# Minibinder mutations against ribosomal protein uL18

Target, large ribosomal subunit protein uL18: MSTTAIKRESRLKRKRRIRKKLSGTPERPRLSVFRSSRHIYAQIVDDISGHTLIAASSLEKTSKEQNDLKNNVAMARFVGKLVGERAVEKGIQSVVFDRNGFLYHGRVRAVSEGAREAGLIF

Starting minibinder: GPSEGEMPFRFEISKSLSKDEAKAKALEQFKEVMPEFAGNVNVKRITAEDEIINGRPRWVVLLPVRTD

Backbone model:
């Protein structure tokens, strides 16, 4: 193995990412959003126990069956509503919203709006 | 179609676990909340990176989930 390949790999791995984020509790778990170019998901996390309690995504059959969703923002709102409905069914009333480094507009904002439509408070 | 790729699902796991244990834990959590997609995880491409979150070291585990 060449010394140059080893040095390059080591250099790429030296930069440790440092993040400060909102932390969820069992009483107010963290609603986190992640998006790619084609899909979006949301998860609700209890950061004390380290467990993801609820998730929903644009990949699911229920999301894909929404024939009237014309764009990614509408799909994101539906995913937000879906994760919110699941949370309410499990007795979760209140969350802290974590945009996970994304700007609060477009699809990320739509997820929060959908979750509020389902009854989540934040 | 336009959904041939993989979508990463992200989990933050305690550094009290080894890297391999953290990957297994994240997979377990994913199966609990997204059971429909348990078979869609590309287990050979699961990654775990060491990050500091709120002043604490964490494994950030990414599960690549096939979208079709």
């Amino acid at each position: 193995m060449s010394t140059t390949a080893i040095k390059r790999e080591s250099r790429l791995k030296r930069k440790r990412r440092i993040r400060k984020k909102l932390s969820g509790t069992p009483e107010r778990p963290r609603l986190s959003v992640f998006r790619s170019s084609r899909h979006i998901y949301a998860q609700i996390v209890d950061d004390i126990s380290g467990h993801t309690l609820i998730a929903a995504s644009s990949l699911e059959k229920t999301s894909k069956e929404q024939n009237d969703l014309k764009n990614n923002v509408a799909m994101a709102r539906f995913v937000g509503k879906l994760v919110g409905e699941r949370a309410v069914e499990k007795g979760i009333q209140s969350v802290v919203f974590d945009r996970n480094g994304f700007l609060y507009h477009g699809r990320v904002r739509a997820v929060s709006e959908g979750a509020r439509e389902a009854g989540l408070i934040f | 179609g336009p959904s041939e790729g993989e979508m990463p699902f992200r989990f933050e796991i305690s550094k009290s676990l080894s890297k391999d244990e953290a990957k297994a834990k994240a997979l377990e959590q994913f199966k609990e909340v997204m059971p429909e997609f348990a078979g869609n995880v590309n287990v050979k491409r699961i990654t775990a990176e060491d990050e500091i979150i709120n002043g604490r070291p964490r494994w950030v585990v990414l599960l690549p989930v096939r979208t079709d």

All structures and outcomes here were computed, and any effect on binding remains a prediction until tested by experiment.

## The first strand and the loop after the helix

Trial 1 changed R to S at position 10, M to E at position 34 and F to M at position 37, and scored above the starting design, becoming the incumbent. S10 kept the backbone hydrogen bonds to target Y41 and Q43 while removing a positive charge near target K21. E34 still lay against target A55 and E60 and added a hydrogen bond to the A56 backbone, despite sharing E60's charge. M37, like the phenylalanine, touched target L59 and E60. Charge relief and the new bond may both have helped.

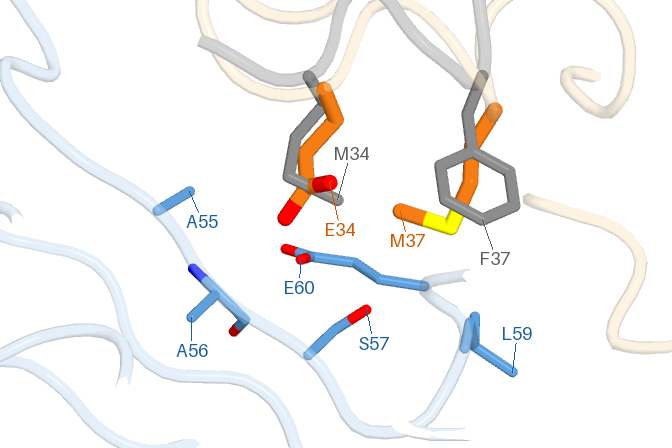
M to E at position 34 and F to M at position 37 beside target A55, A56, S57, L59 and E60, with old side chains gray, new ones orange and target residues blue. Each close-up shows one of several predicted models, with close polar atoms joined by dashes; the discussion ignores those that don't recur across predictions.

Trial 2, with F to V at position 9, D to N at position 50 and E to D at position 51, scored far below the incumbent. V9 reached target Y41 but no longer S57 or L59. On the second strand, the salt bridges from D50 to target R16 and from E51 to target R19 disappeared, plausibly because asparagine is uncharged and aspartate is shorter than glutamate. The binder shifted, and E12 lost its bridge to target K21.

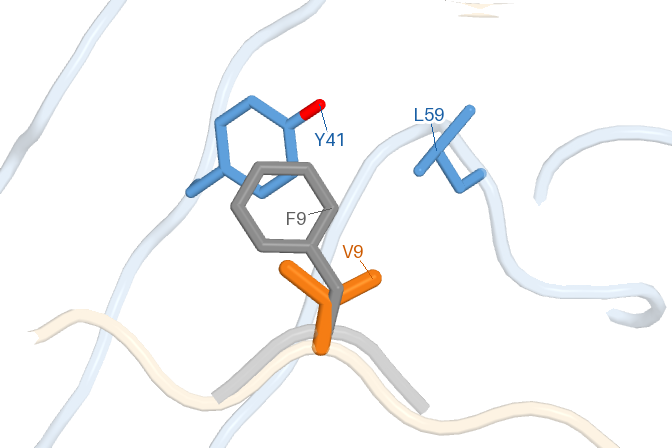
F to V at position 9 near target Y41 and L59, with the old binder laid onto the new pose.

In trial 3, M to V at position 37 and N to R at position 40 together scored above the incumbent and were carried forward. The smaller V37 preserved contact with target L59 and E60. R40 replaced a residue with no lasting contact but sat near the like charge of target K64. Binder E34 now packed against target A56 and traded its hydrogen bond there for bonds to S57, which may account for the gain.

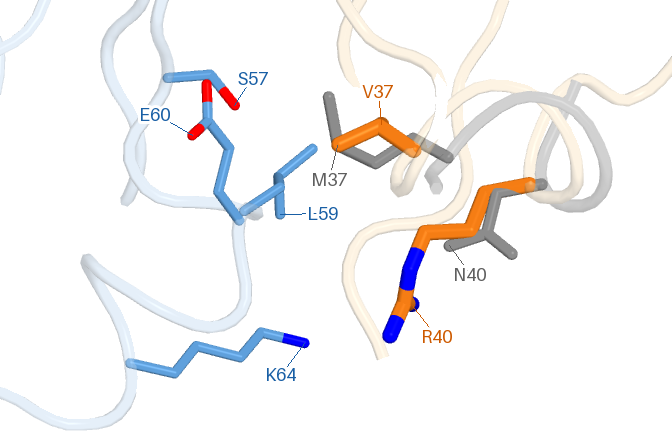
M to V at position 37 and N to R at position 40, with target S57, L59, E60 and K64.

Trial 4 combined S to R at position 10, E to I at position 12 and V to H at position 37. It scored far below the incumbent, and no reliable binding arrangement emerged. Isoleucine could not form E12's salt bridges to target K21 and R30, arginine restored a positive charge to that basic area, and histidine was more polar than the valine beside target L59. Any of these could have contributed.

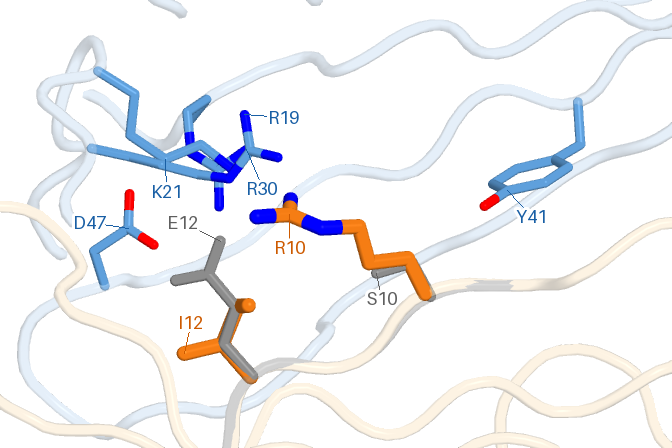
S to R at position 10 and E to I at position 12, laid onto the earlier pose near target R19, K21, R30, Y41 and D47.

P to W at position 8 and K to D at position 15 put the trial 5 score far below the incumbent's. P8 had rested on target F34 and made a backbone hydrogen bond to Y41, whereas the bulky W8 held no lasting contact. D15 removed a like charge near target R16 without forming a salt bridge. Disturbance of the first strand was a plausible cause, though neither mutation was tested alone.

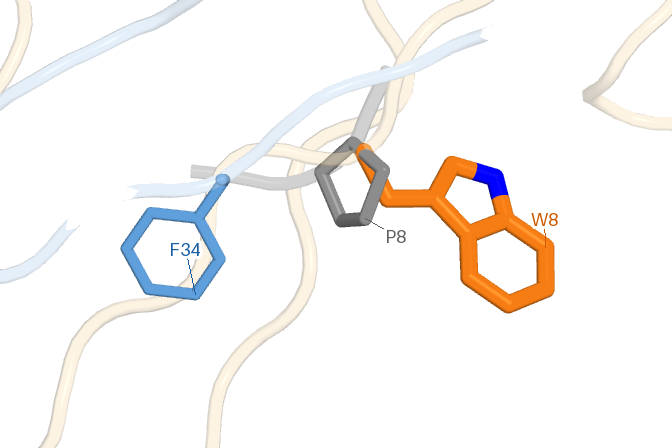
P to W at position 8 beside target F34.

## The second strand, the helix and neighbouring sites

Trial 6 introduced K to E at position 15 and D to M at position 50, and scored below the incumbent. Neither new residue engaged the target consistently. Losing the salt bridge between D50 and target R16 probably outweighed any relief from removing K15's positive charge near the same arginine.

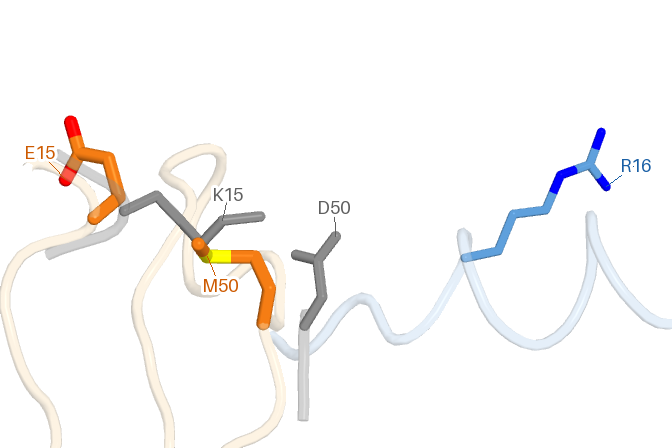
D to M at position 50 and K to E at position 15, near target R16.

Trial 7 changed F to M at position 9, D to N at position 50 and E to K at position 51, for a score far below the incumbent's. M9 retained target Y41 but released S57 and L59. N50 and K51 lost the contacts with target R16, R17 and R19, and lysine brought a positive charge to that basic loop. As in trial 2, a large drop accompanied the loss of both salt bridges, though position 9 changed each time too.

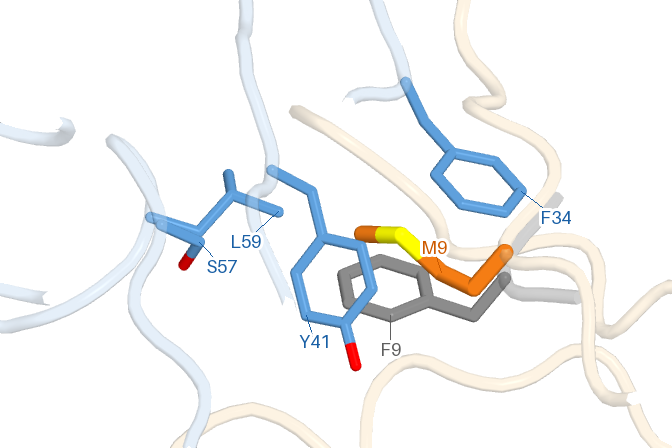
F to M at position 9, with target F34, Y41, S57 and L59.

The lone mutation of trial 8, V to L at position 33, scored below the incumbent. On the binder's helix, V33 had fitted against target T52, I54 and A55, while L33 missed A55. Binder Q29 also lost its hydrogen bond to the target G50 backbone, and E34 its bond to the S57 side chain. The longer leucine may have seated the helix less well against this target strand.

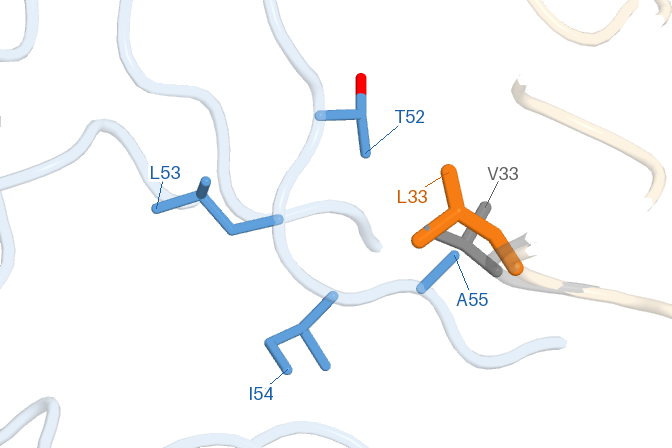
V to L at position 33 against target T52, L53, I54 and A55.

With V to N at position 37 and T to W at position 67, trial 9 scored far below the incumbent and could not be placed reliably on the target. Both original residues had touched target L59, with V37 also meeting E60 and T67 meeting H39. A polar asparagine may have suited the leucine poorly, or the tryptophan may have crowded the site.

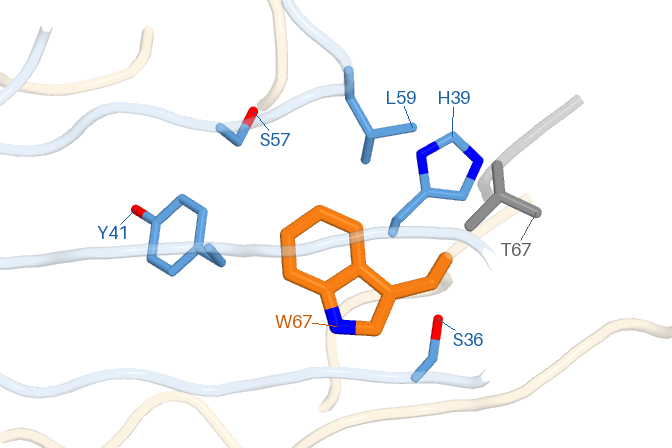
T to W at position 67, with target S36, H39, Y41, S57 and L59.

## The first strand and strand pairing

Trial 10 changed only F to I at position 9 and scored above the incumbent, which it replaced. Phenylalanine had touched target Y41, S57 and L59, whereas isoleucine packed against target F34 and Y41. Binder S10 gained contact with target F34 but lost its backbone bond to Y41, and Q29 added a hydrogen bond to target T52. A branched, strand-favoring side chain may have fitted these aromatic rings better. Valine, also branched, had missed F34 in trial 2, where other mutations obscured its effect.

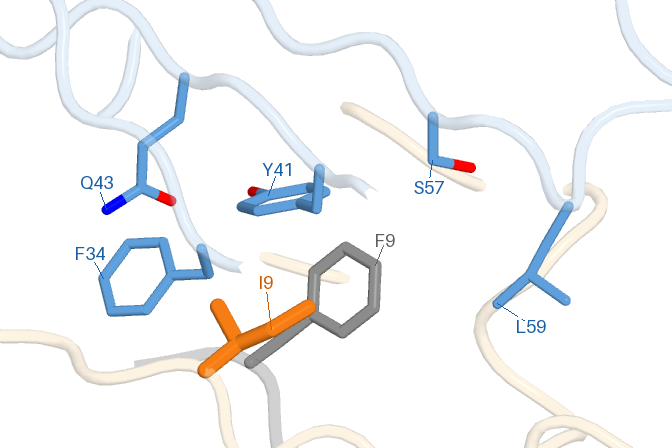
F to I at position 9 among target F34, Y41, Q43, S57 and L59.

Trial 11 paired I to H at position 9 with F to L at position 11 and scored far below the incumbent, leaving the binder's placement uncertain. Polar histidine probably substituted poorly against target F34 and Y41. F11 had only grazed target Y41, Q43 and T52, but might have supported the binder's own fold.

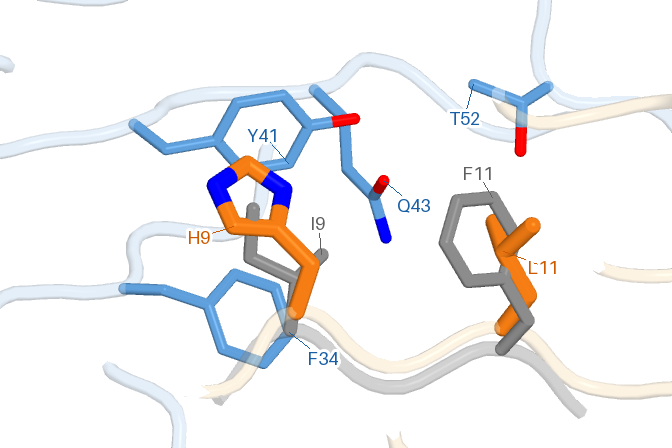
I to H at position 9 and F to L at position 11, laid onto the earlier pose near target F34, Y41, Q43 and T52.

E to L at position 6, in trial 12, scored about level with the incumbent and was not kept. Both side chains merely brushed target S36, so the added hydrophobic surface apparently had little to cover.

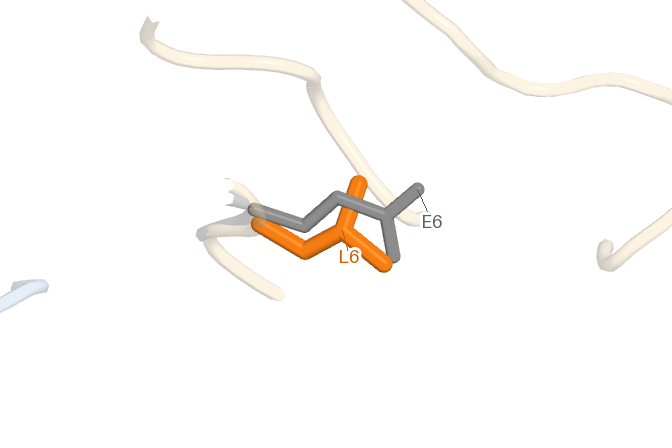
E to L at position 6, with no target residue close enough to be drawn.

Trial 13, with E to A at position 6 and I to V at position 52, also left the score essentially unchanged, and the incumbent stayed. A6 remained peripheral. V52 preserved the packing against target R16 and I18 and the backbone hydrogen bonds to R17 and R19, suggesting that either branched residue could support this pairing.

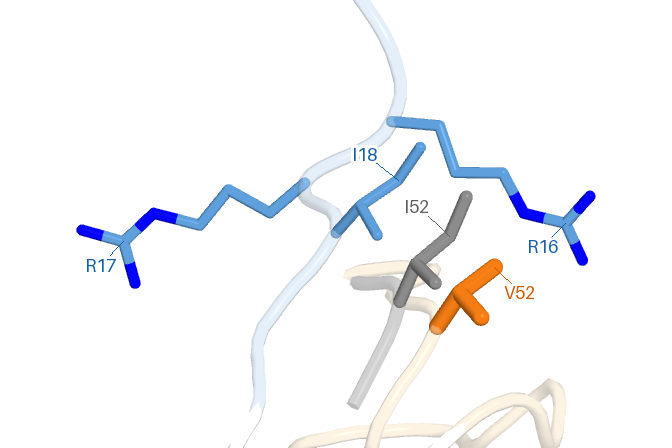
I to V at position 52 beside target R16, R17 and I18.

## Position 34 and the charged contacts

In trial 14, E to Q at position 34 scored on a par with the incumbent and was not adopted. Q34 kept the packing against target Y41, A55 and A56. It exchanged hydrogen bonds to the target's A56 and S57 backbone for bonds to the S57 and E60 side chains. The repulsion from target E60 vanished, but binder E36 now lay near that acid, so gains and losses may have cancelled.

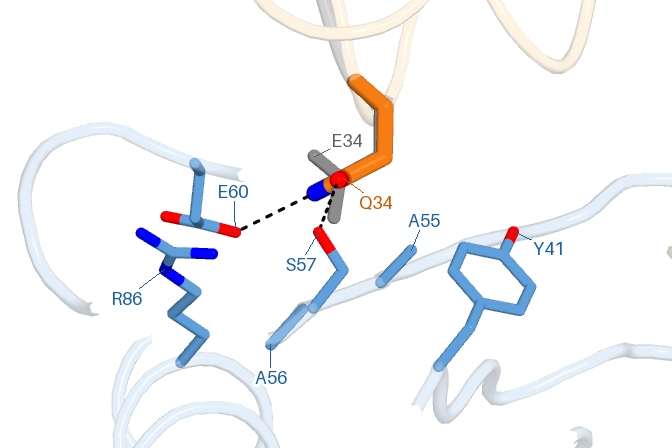
E to Q at position 34, with target Y41, A55, A56, S57, E60 and R86.

Trial 15 changed E to R at position 34 and scored far below the incumbent, with no dependable pose. Although target E60 offered an opposite charge, arginine was probably too long for the site, and it could not accept hydrogen bonds from the target backbone as glutamate could.

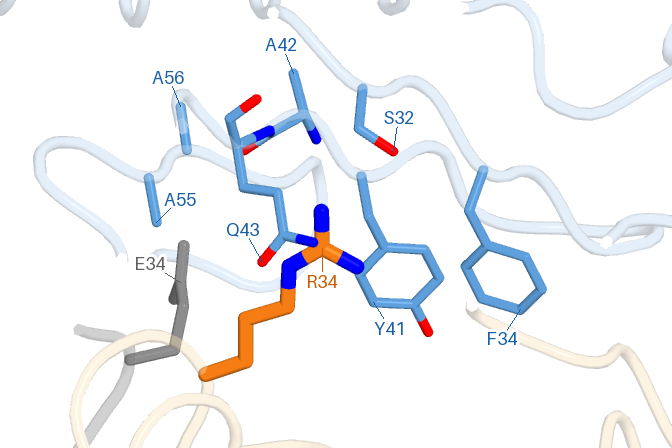
E to R at position 34, with target S32, F34, Y41, A42, Q43, A55 and A56.

Trial 16 combined E to A at position 12, D to H at position 50 and E to K at position 51, and scored below the incumbent. The salt bridges to target K21, R30, R16 and R19 were all lost, as was the backbone pairing of binder I52 with target R17 and R19. New contacts between binder N54 and target S23 apparently did not compensate. Why the drop was milder than in trials 2 and 7 was unclear from the contacts.

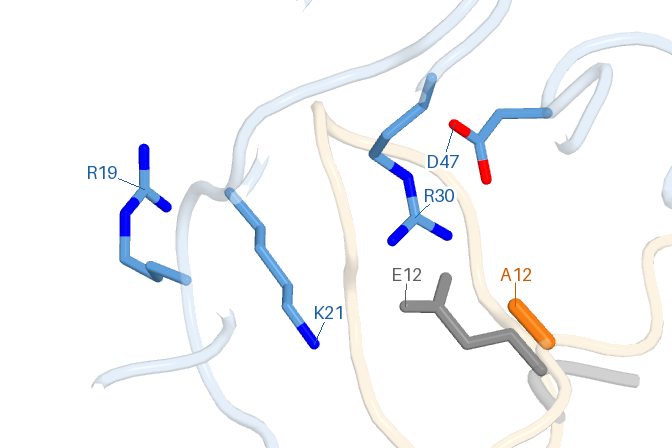
E to A at position 12 near target R19, K21, R30 and D47.

F to T at position 11, E to D at position 12 and E to K at position 34 left trial 17 scoring far below the incumbent, without a credible placement. K34 echoed the long, positive side chain of trial 15. However, the shorter D12 might also have fallen short of target K21 and R30, and T11 removed an aromatic ring.

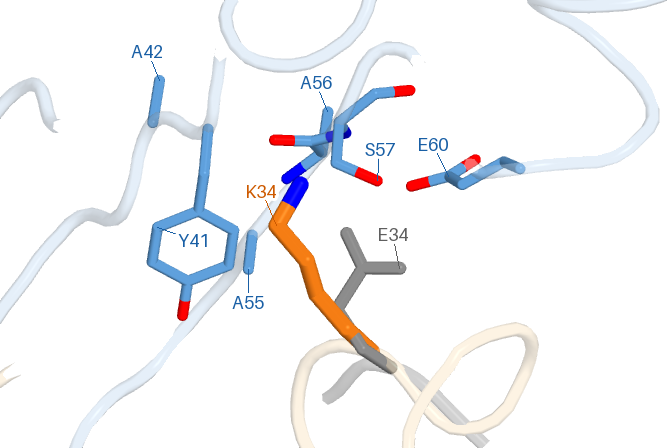
E to K at position 34, laid onto the earlier pose near target Y41, A42, A55, A56, S57 and E60.

## What the predictions favor

The best design came from trial 10. It carried I9, S10, E34, V37 and R40, had a confidently predicted interface, and scored far above the start.

Final minibinder: GPSEGEMPISFEISKSLSKDEAKAKALEQFKEVEPEVAGRVNVKRITAEDEIINGRPRWVVLLPVRTD

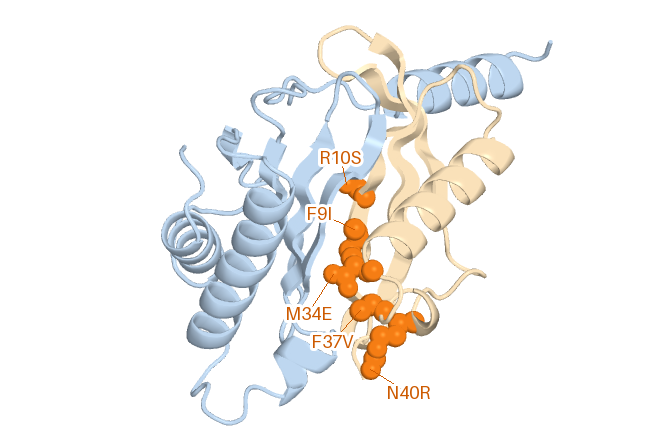
The whole final complex, with the target pale blue, the binder pale orange and side chains that differ from the start as orange spheres.

The predictions favored hydrophobic packing around target Y41, with binder M7 and F30 alongside and isoleucine at position 9 also reaching target F34. They preferred valine to leucine at position 33, against target T52, I54 and A55. Position 34 suited glutamate or glutamine, both able to hydrogen bond around target S57, and position 37 accommodated nonpolar residues beside target L59.

The target's basic residues appeared to call for acids at binder positions 12, 50 and 51, with isoleucine or valine at position 52 supporting the backbone pairing. Position 6 mattered little, and the benefits of S10, V37 and R40 were never isolated.

The clearest substitution to avoid was arginine at position 34. With less certainty, because they came in combination, the predictions also disfavored lysine there, removal of the acids, histidine at position 9, polar residues at position 37 and tryptophan at position 8 or 67.